Designing a minibinder for a ComF family protein

A phenylalanine stands out from a helix of the ComF family protein of Pusillimonas noertemannii, among greasy neighbours edged by polar and charged side chains. This surface is the site for a 78-residue minibinder. All structures and binding effects here are computed, not measured, and may be mistaken.

Target (possibly one domain): MLAPAFDRVVAALDYVPPVDQLILQFKNAGKFHHARFMAELLAQAVRHASPQVERITIVLPVPSSRQALRRRGFNPAGEIARQLAARLGLAYRPGLLLRSGEGASQKQLGRAARTGPQAGRYQCVGPVEGAAVAVVDDVLTTGATLHAVAVALKKAGAARVVGLVAARTPYRQD

Starting binder: NIEHAKLLKTFILESKNGIILKIRAFRDLDVPGSYFILVRQKGYGGSARANLVLDNDEDAIKFAERQKDFLKDFLKDY

Modelled complex:
């Protein structure tokens, strides 16, 4: 069993099984004005999780793929992250984390990409040394995306990675 | 736990196609300033929970009402 690279997850909404249908409906609510309410809920969830959450200094979103961005016109996690950072008085740094194949690097994906489905998909391209970094996503299911992001951030020297998600299902479903 | 919480307010939403959501706001009786919201779909097990740190019961009720309005807009296509 592999330990996740992220240190903690804080969710605006925790789903208790079996709410699969509600989760799917919520995931489709990517409208811009809803990001304001999700950021408000996440700010409350961060306050509730204190002192269990290290002092976060940087907030960034999980990057959307270019295809998803073209379909929606925006990154929902990006809008939540921007508004959350403003509410908490934290640095918003979405450009620190890039998704491979979206213009981040022309280099061939490394050996890490060949060893797992999410491995090497994300690259940290700016300073995070010693920082506690909050990574915003819309829904956490298995944690695979957050794990891959946390690997990239910790390789770049982040001290801690905290996932901030709009909604969380049970981490492991049997 | 609901056994250690006071129910403050219940909101019920119904979509055009019969989806029913119940939104309830609670005060945690064990932890001062701690509140939570439960959202449940009728006919399904489980809930979505949001934890809140607020100054008073009225703020928690207003918070839950904003979430009801958010969910109402979310459900307009259902």
């Amino acid at each position: 069993m592999l330990a996740p690279a992220f240190d903690r997850v804080v969710a605006a909404l925790d789903y208790v099984p079996p709410v699969d249908q509600l989760i799917l409906q919520f995931k489709n609510a990517g409208k811009f004005h809803h990001a304001r309410f999700m950021a408000e809920l996440l700010a409350q969830a961060v306050r509730h999780a204190s002192p269990q959450v290290e002092r976060i200094t940087i907030v960034l979103p999980v990057p959307s793929s270019r295809q998803a961005l073209r379909r929606r016109g925006f990154n929902p996690a990006g809008e939540i992250a921007r508004q959350l950072a403003a509410r908490l008085g934290l640095a918003y740094r979405p450009g620190l984390l890039l998704r491979s194949g979206e213009g981040a690097s022309q280099k061939q994906l490394g050996r890490a990409a060949r060893t797992g489905p999410q491995a090497g998909r994300y690259q940290c391209v700016g300073p995070v040394e010693g920082a506690a970094v909050a990574v915003v996503d819309d829904v956490l299911t298995t944690g695979a995306t957050l794990h891959a992001v946390a690997v990239a951030l910790k390789k770049a020297g982040a001290a801690r990675v905290v996932g901030l998600v709009a909604a969380r299902t049970p981490y492991r479903q049997d | 736990n609901i056994e250690h919480a006071k129910l403050l307010k219940t909101f019920i939403l119904e979509s055009k196609n019969g989806i029913i959501l119940k939104i309830r706001a609670f005060r945690d009786l064990d932890v001062p300033g701690s509140y939570f919201i439960l959202v449940r779909q009728k006919g399904y097990g489980g809930s979505a929970r949001a934890n809140l740190v607020l100054d008073n019961d009225e703020d928690a009720i207003k918070f839950a009402e904003r979430q009801k309005d958010f969910l109402k807009d979310f459900l307009k296509d259902y």

Each round mutates the current lead, initially the starting binder, whose helix and fourth strand face the target.

Round 1 combines A48E, A50P and R66Y. On the binder's strand, Ala48 rests on target Tyr15 and Ala50 grazes target Leu13 and Leu41; helical Arg66 forms a salt bridge with target Glu40. Is binding diminished? Prediction: yes, diminished. No reliable bound arrangement emerges. Proline can disrupt a strand and tyrosine lacks arginine's charge, but the effects cannot be separated.

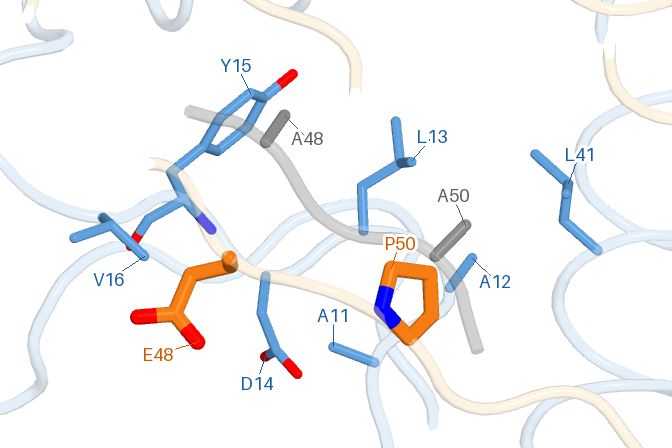
A48E and A50P overlaid on the earlier pose near target Leu13, Tyr15 and Leu41, with old side chains gray, new ones orange and target residues blue. These views use one predicted model apiece and draw its polar contacts as dashes; the description keeps to bonds found in a majority of the models.

Round 2 brings Y44F, A48D and A50L, changing the same alanines and the binder's loop residue Tyr44, which touches target Gln21. Do they undermine the current lead? Prediction: yes, they weaken its binding. Placement is again uncertain. An acid at binder position 48 may sit poorly near target Asp14, though it is never tested alone.

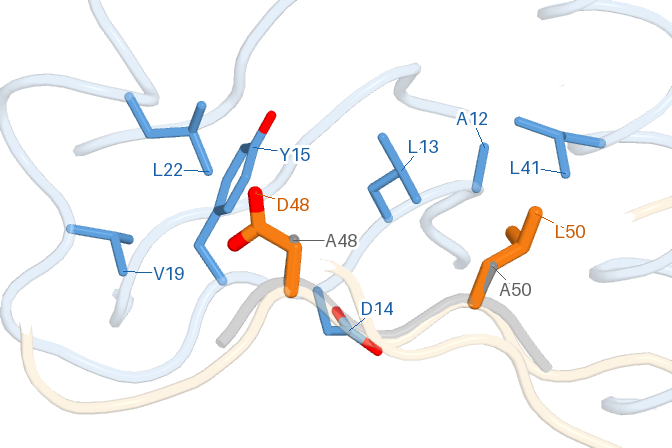
A48D and A50L overlaid on the earlier pose near target Leu13, Asp14 and Tyr15.

Round 3 makes L54N, in a binder loop where leucine only brushes target Gln44. Is this a better binder? Prediction: no, a poorer one. It has no dependable pose. So faint a contact hardly explains this; the leucine may support the binder's own fold.

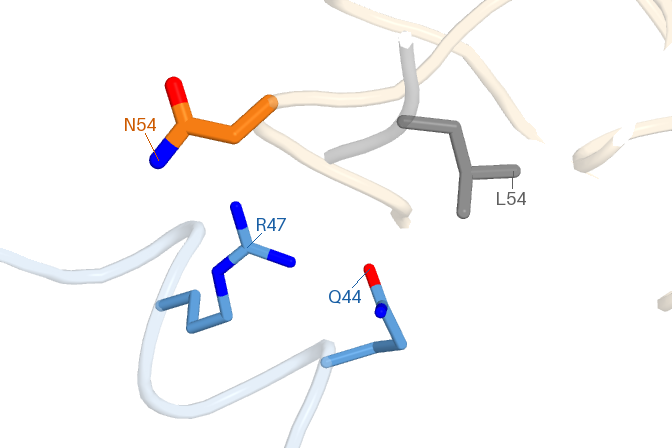
L54N overlaid on the earlier pose near target Gln44 and Arg47.

Round 4 tests R66A, removing the binder arginine paired with target Glu40. How does affinity change? Prediction: it falls. The complex cannot be modelled confidently. This mutation stands alone, so the arginine matters, probably through its charge pairing.

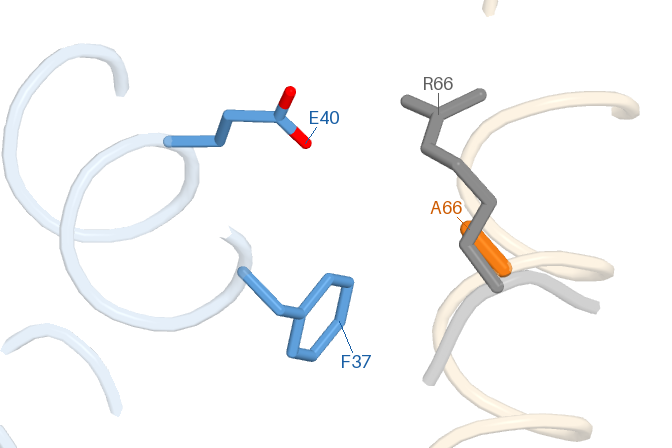
R66A beside target Phe37 and Glu40.

Round 5 combines L52N, L54S and F74S. The binder's Leu52 and Leu54 lie near target Gln44, and its helical Phe74 leans on target Gln25 and Phe26. Is binding impaired? Prediction: yes, it is impaired. No clear docking position remains, plausibly because small polar groups replace so much hydrophobic surface.

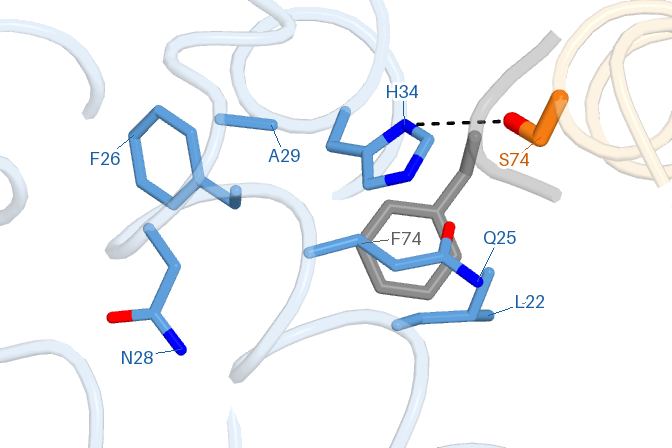
F74S near target Leu22, Gln25 and Phe26.

Round 6 makes L75A on the binder's helix, where leucine has no lasting target contact. Is binding diminished? Prediction: no, it is greatly enhanced, and this becomes the current lead. The alanine makes no steady contact either, but the pose shifts. Binder Leu21 and Val39 gain target Pro18, and binder Gln41 gains target Pro17. Binder Arg49 loses its backbone-to-backbone hydrogen bond with target Asp14, and binder Phe74 leaves target Phe26. The benefit seems indirect, arising from the new seating.

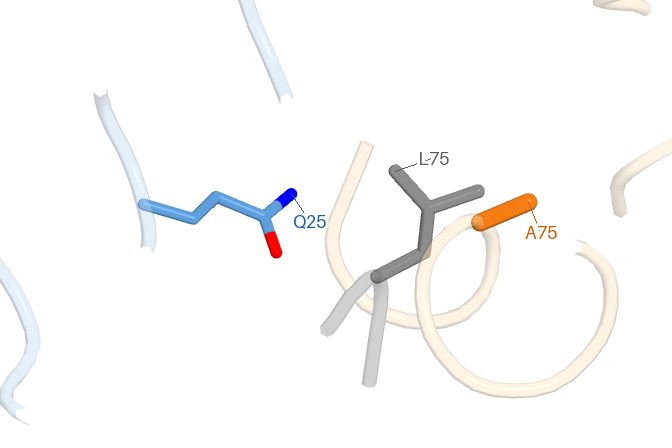
L75A near target Gln25.

Round 7 brings R49I, F74W and D77W. In the new pose, binder Arg49 still makes a hydrogen bond involving backbone with target Asp14, binder Phe74 lies against target Gln21, Leu22 and Gln25, and binder Asp77 pairs with target Lys31. Do they undermine the current lead? Prediction: yes, severely. The isoleucine merely skims target Ala12 and Leu13. Both tryptophans reach target Gln25, one with a hydrogen bond, but apparently cannot offset the lost polar links or their own bulk.

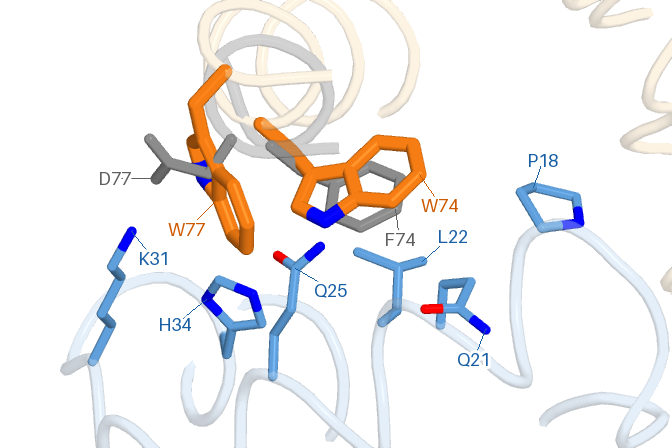
F74W and D77W near target Leu22, Gln25 and Lys31.

Round 8 combines N1D, A25L and Q67F. Binder Asn1 and Ala25 have no steady target contact, while helical Gln67 touches target Phe37. Is this a better binder? Prediction: yes, and all three carry forward. Binder Phe67 spans target Leu13, Phe37 and Leu41. Binder Phe63 and Arg66 also gain target Phe37, and binder Phe70 trades target His33 for Met38. The other two mutations stay clear of the target, so a ring filling this hydrophobic patch is the likely, though unisolated, cause.

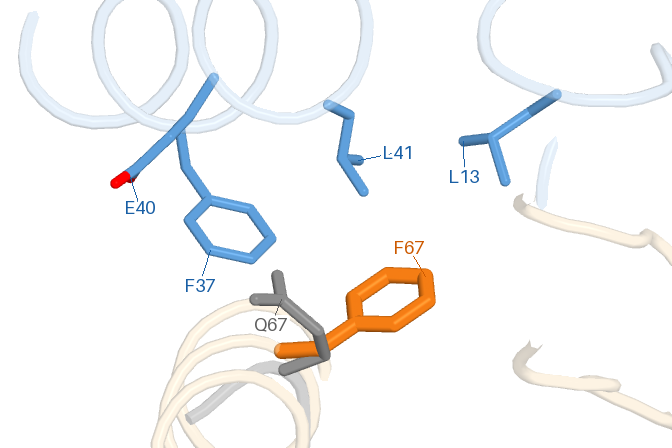
Q67F among target Leu13, Phe37 and Leu41.

Round 9 tests D77E, lengthening the helical binder acid paired with target Lys31. How does affinity change? Prediction: it holds steady, and the current lead stays. Glutamate keeps the salt bridge and adds contact with target Gln25. The flexible lysine can presumably meet either acid.

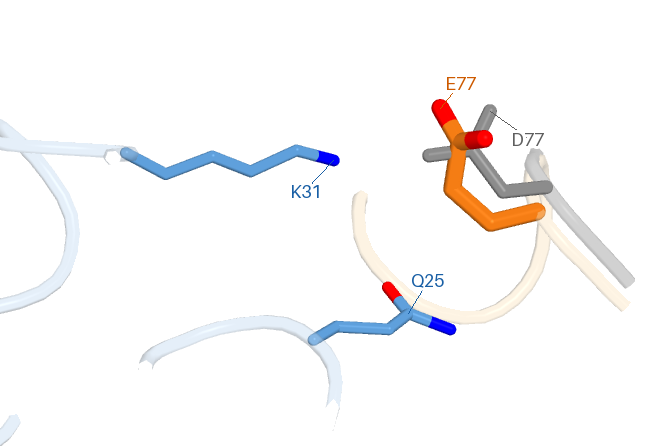
D77E beside target Gln25 and Lys31.

Round 10 tests A50L alone, where the binder's strand alanine grazes target Ala12, Leu13 and Leu41. Is binding impaired? Prediction: yes, it is impaired. The new side chain does settle against both target leucines, but may crowd the space. More contact need not mean a better fit.

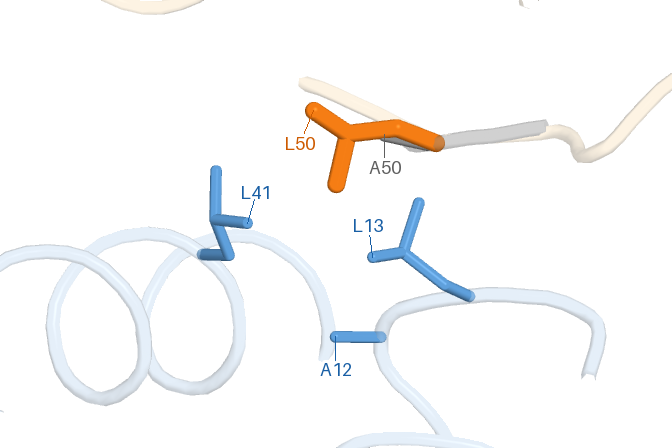
A50L near target Ala12, Leu13 and Leu41.

Round 11 brings A48G, L52E and V53I along the binder's strand. Its Ala48 touches target Val19, its Leu52 touches target Gln44, and its Val53 makes a backbone hydrogen bond to that glutamine while resting on target Arg47 and His48. Is binding diminished? Prediction: yes, sharply. No trustworthy pose results. Glycine may loosen the strand, and glutamate puts charge where leucine sat.

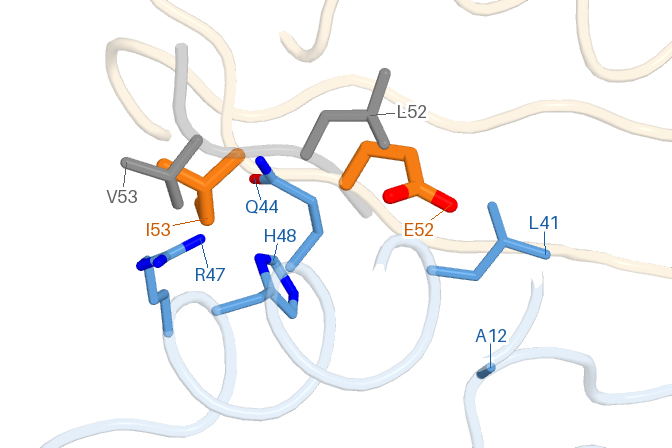
V53I and L52E near target Gln44, Arg47 and His48.

Round 12 makes D73M, replacing a helical binder acid hydrogen-bonded to target His33 and His34. Does it undermine the current lead? Prediction: no, it keeps pace, without being adopted. Methionine lies against target His34, and binder Asp77 loses its bridge to target Lys31. These polar links may be worth little, or the new packing may compensate.

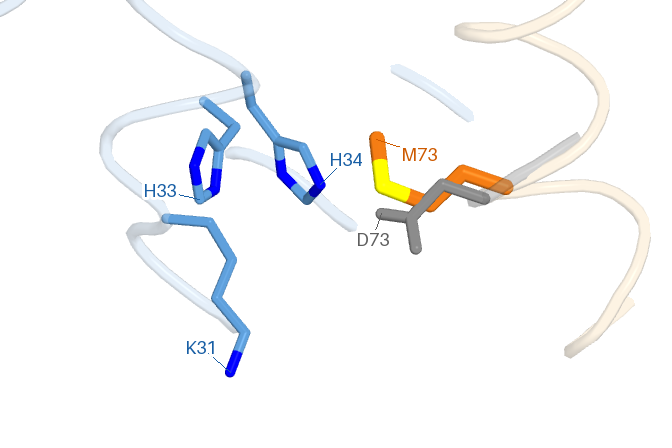
D73M near target Lys31, His33 and His34.

Round 13 combines V39F, F67L and D77E. The binder's strand residue Val39 touches target Pro18, its Phe67 spans the hydrophobic patch, and its Asp77 pairs with target Lys31. Is this a better binder? Prediction: no, a poorer one. Binder Phe39 adds target Leu13 and Val19, but binder Leu67 retains only target Phe37, and neighbouring helix contacts with target Phe37 and Met38 slip. D77E alone is neutral, which points to the lost ring, the added bulk, or both.

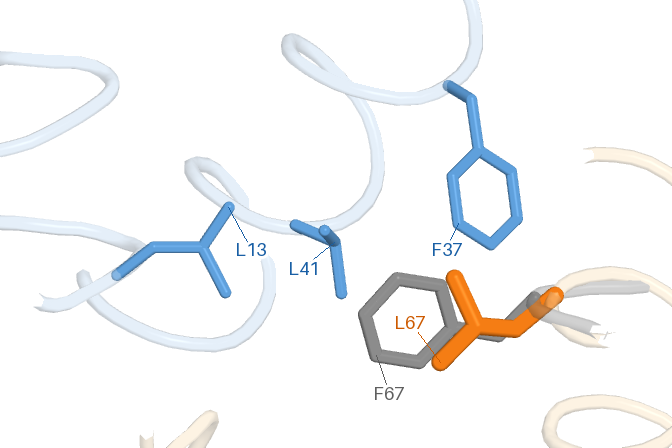
F67L near target Leu13, Phe37 and Leu41.

Round 14 brings F63Y, R66I and Y78G. Binder Phe63 touches target Phe37, Leu41 and Gln44; binder Arg66 touches target Phe37 and pairs with Glu40, though close to the target's like-charged Arg87; the binder's terminal Tyr78 touches target Gln21. How does affinity change? Prediction: it falls. Binder Tyr63 keeps the same partners, the glycine hardly reaches the target, and binder Phe70 loses target Met38. Isoleucine keeps target Phe37 but not the salt bridge, a plausible cause given R66A.

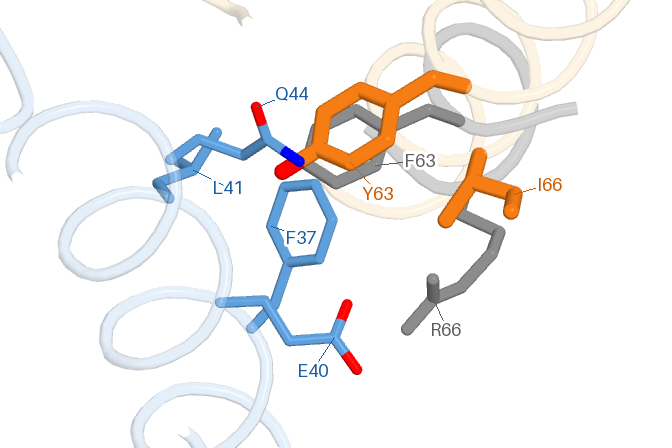
F63Y and R66I near target Phe37, Glu40 and Leu41.

Round 15 combines G46S, A75L and Y78Q. The binder's loop residue Gly46 and helical Ala75 lack steady target contacts, while its Tyr78 touches target Gln21. Is binding impaired? Prediction: no, it improves, and all three enter the current lead. The serine meets target Val16, the glutamine only brushes target Gln25, and the leucine stays clear. Serine may steady the loop, but credit is uncertain. The return of binder Leu75 suggests that the earlier alanine is not essential in this setting.

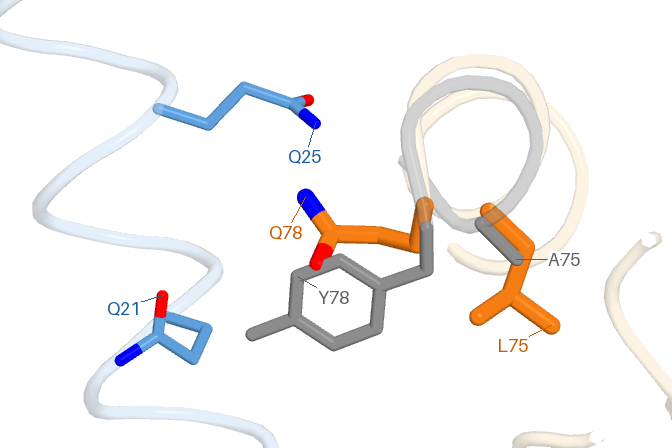
Y78Q and A75L near target Gln21 and Gln25.

Round 16 tests S47K, where the binder's loop serine lightly touches target Asp14 and Val16. Is binding diminished? Prediction: no, it is about the same, and the current lead stays. Lysine is equally peripheral and forms no salt bridge with the aspartate, so its charge apparently goes unused.

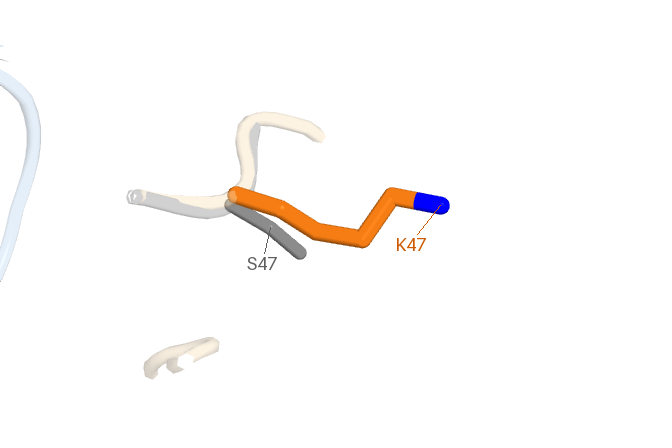
S47K, with no target residue close enough to draw.

Round 17 brings Q41L, Y44F and F67R. The binder's strand residue Gln41 rests on target Pro17 and Pro18, its Tyr44 on target Pro17, and its Phe67 on the hydrophobic patch. Do they undermine the current lead? Prediction: yes, severely. The binder finds no convincing position. Forcing a charge among greasy side chains is the likeliest culprit, though the other mutations may contribute.

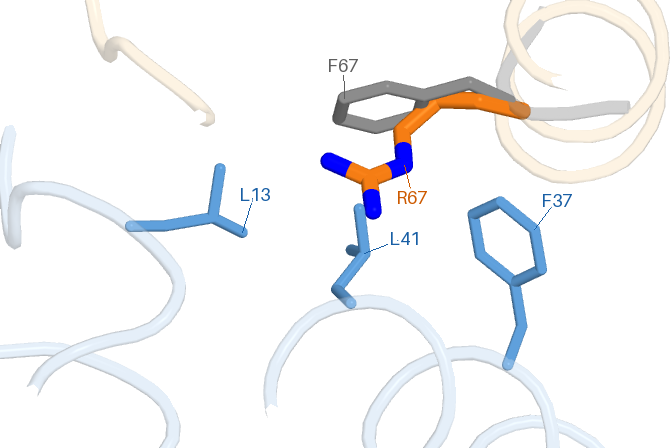
F67R overlaid on the earlier pose near target Leu13, Phe37 and Leu41.

Round 18 combines S46K, A48V and N51D. Binder Ser46 touches target Val16, binder Ala48 skims target Asp14, Val16 and Val19, and the binder's strand residue Asn51 touches target His48. Is this a better binder? Prediction: no, they are on par, and the current lead stays. The lysine loses contact, the valine meets target Leu13 and Val19, and the aspartate keeps target His48. Elsewhere the binder gains target Glu40 and Pro18 contacts, but its Arg49 loses target Asp14 and its Phe67 loses target Leu13. Gains and losses seem to cancel.

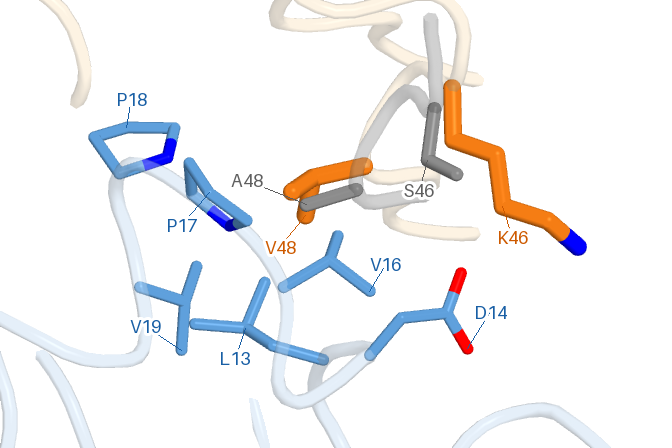
A48V and S46K near target Leu13, Val16 and Val19.

The best design comes from round 15 and carries N1D, A25L, G46S, Q67F and Y78Q. It is predicted to bind far better than the start, with a confidently modelled interface.

Final binder: DIEHAKLLKTFILESKNGIILKIRLFRDLDVPGSYFILVRQKGYGSSARANLVLDNDEDAIKFAERFKDFLKDFLKDQ

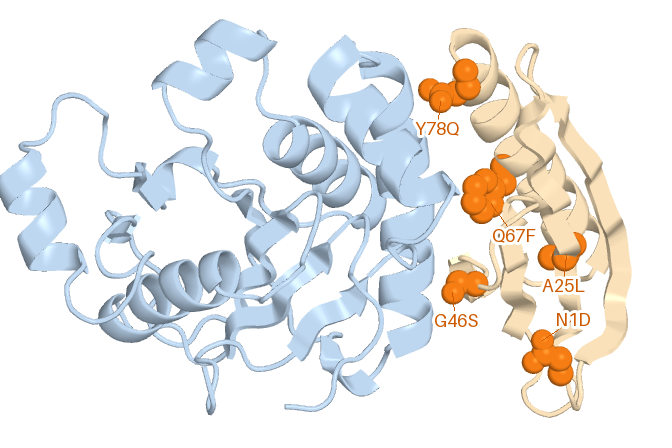
The final complex, with the target pale blue, the binder pale orange and side chains differing from the start as orange spheres.

The predictions favor an aromatic face on the binder's helix. Binder Phe63, Phe67 and Phe70 surround target Phe37, together covering Leu13, Met38 and Leu41, while binder Phe74 lies on target Leu22 and Gln25. Beside them, the predictions favor binder Arg66 opposite target Glu40. Binder position 73 accepts aspartate or methionine, and 77 either acid.

On the binder's sheet, they favor a small residue at 50, and retaining Leu52 and Val53 against target Gln44, Arg47 and His48, with Leu54 just beyond. Binder Leu21, Val39, Gln41 and Tyr44 cover the target's Pro17 and Pro18 in the best model, while binder positions 46 and 47 appear tolerant.

The predictions argue against removing binder Arg66, enlarging Ala50 or making Leu54 polar. From combined mutations only, they also discourage leucine or arginine at binder position 67, acids at 48 or 52, and paired tryptophans at 74 and 77.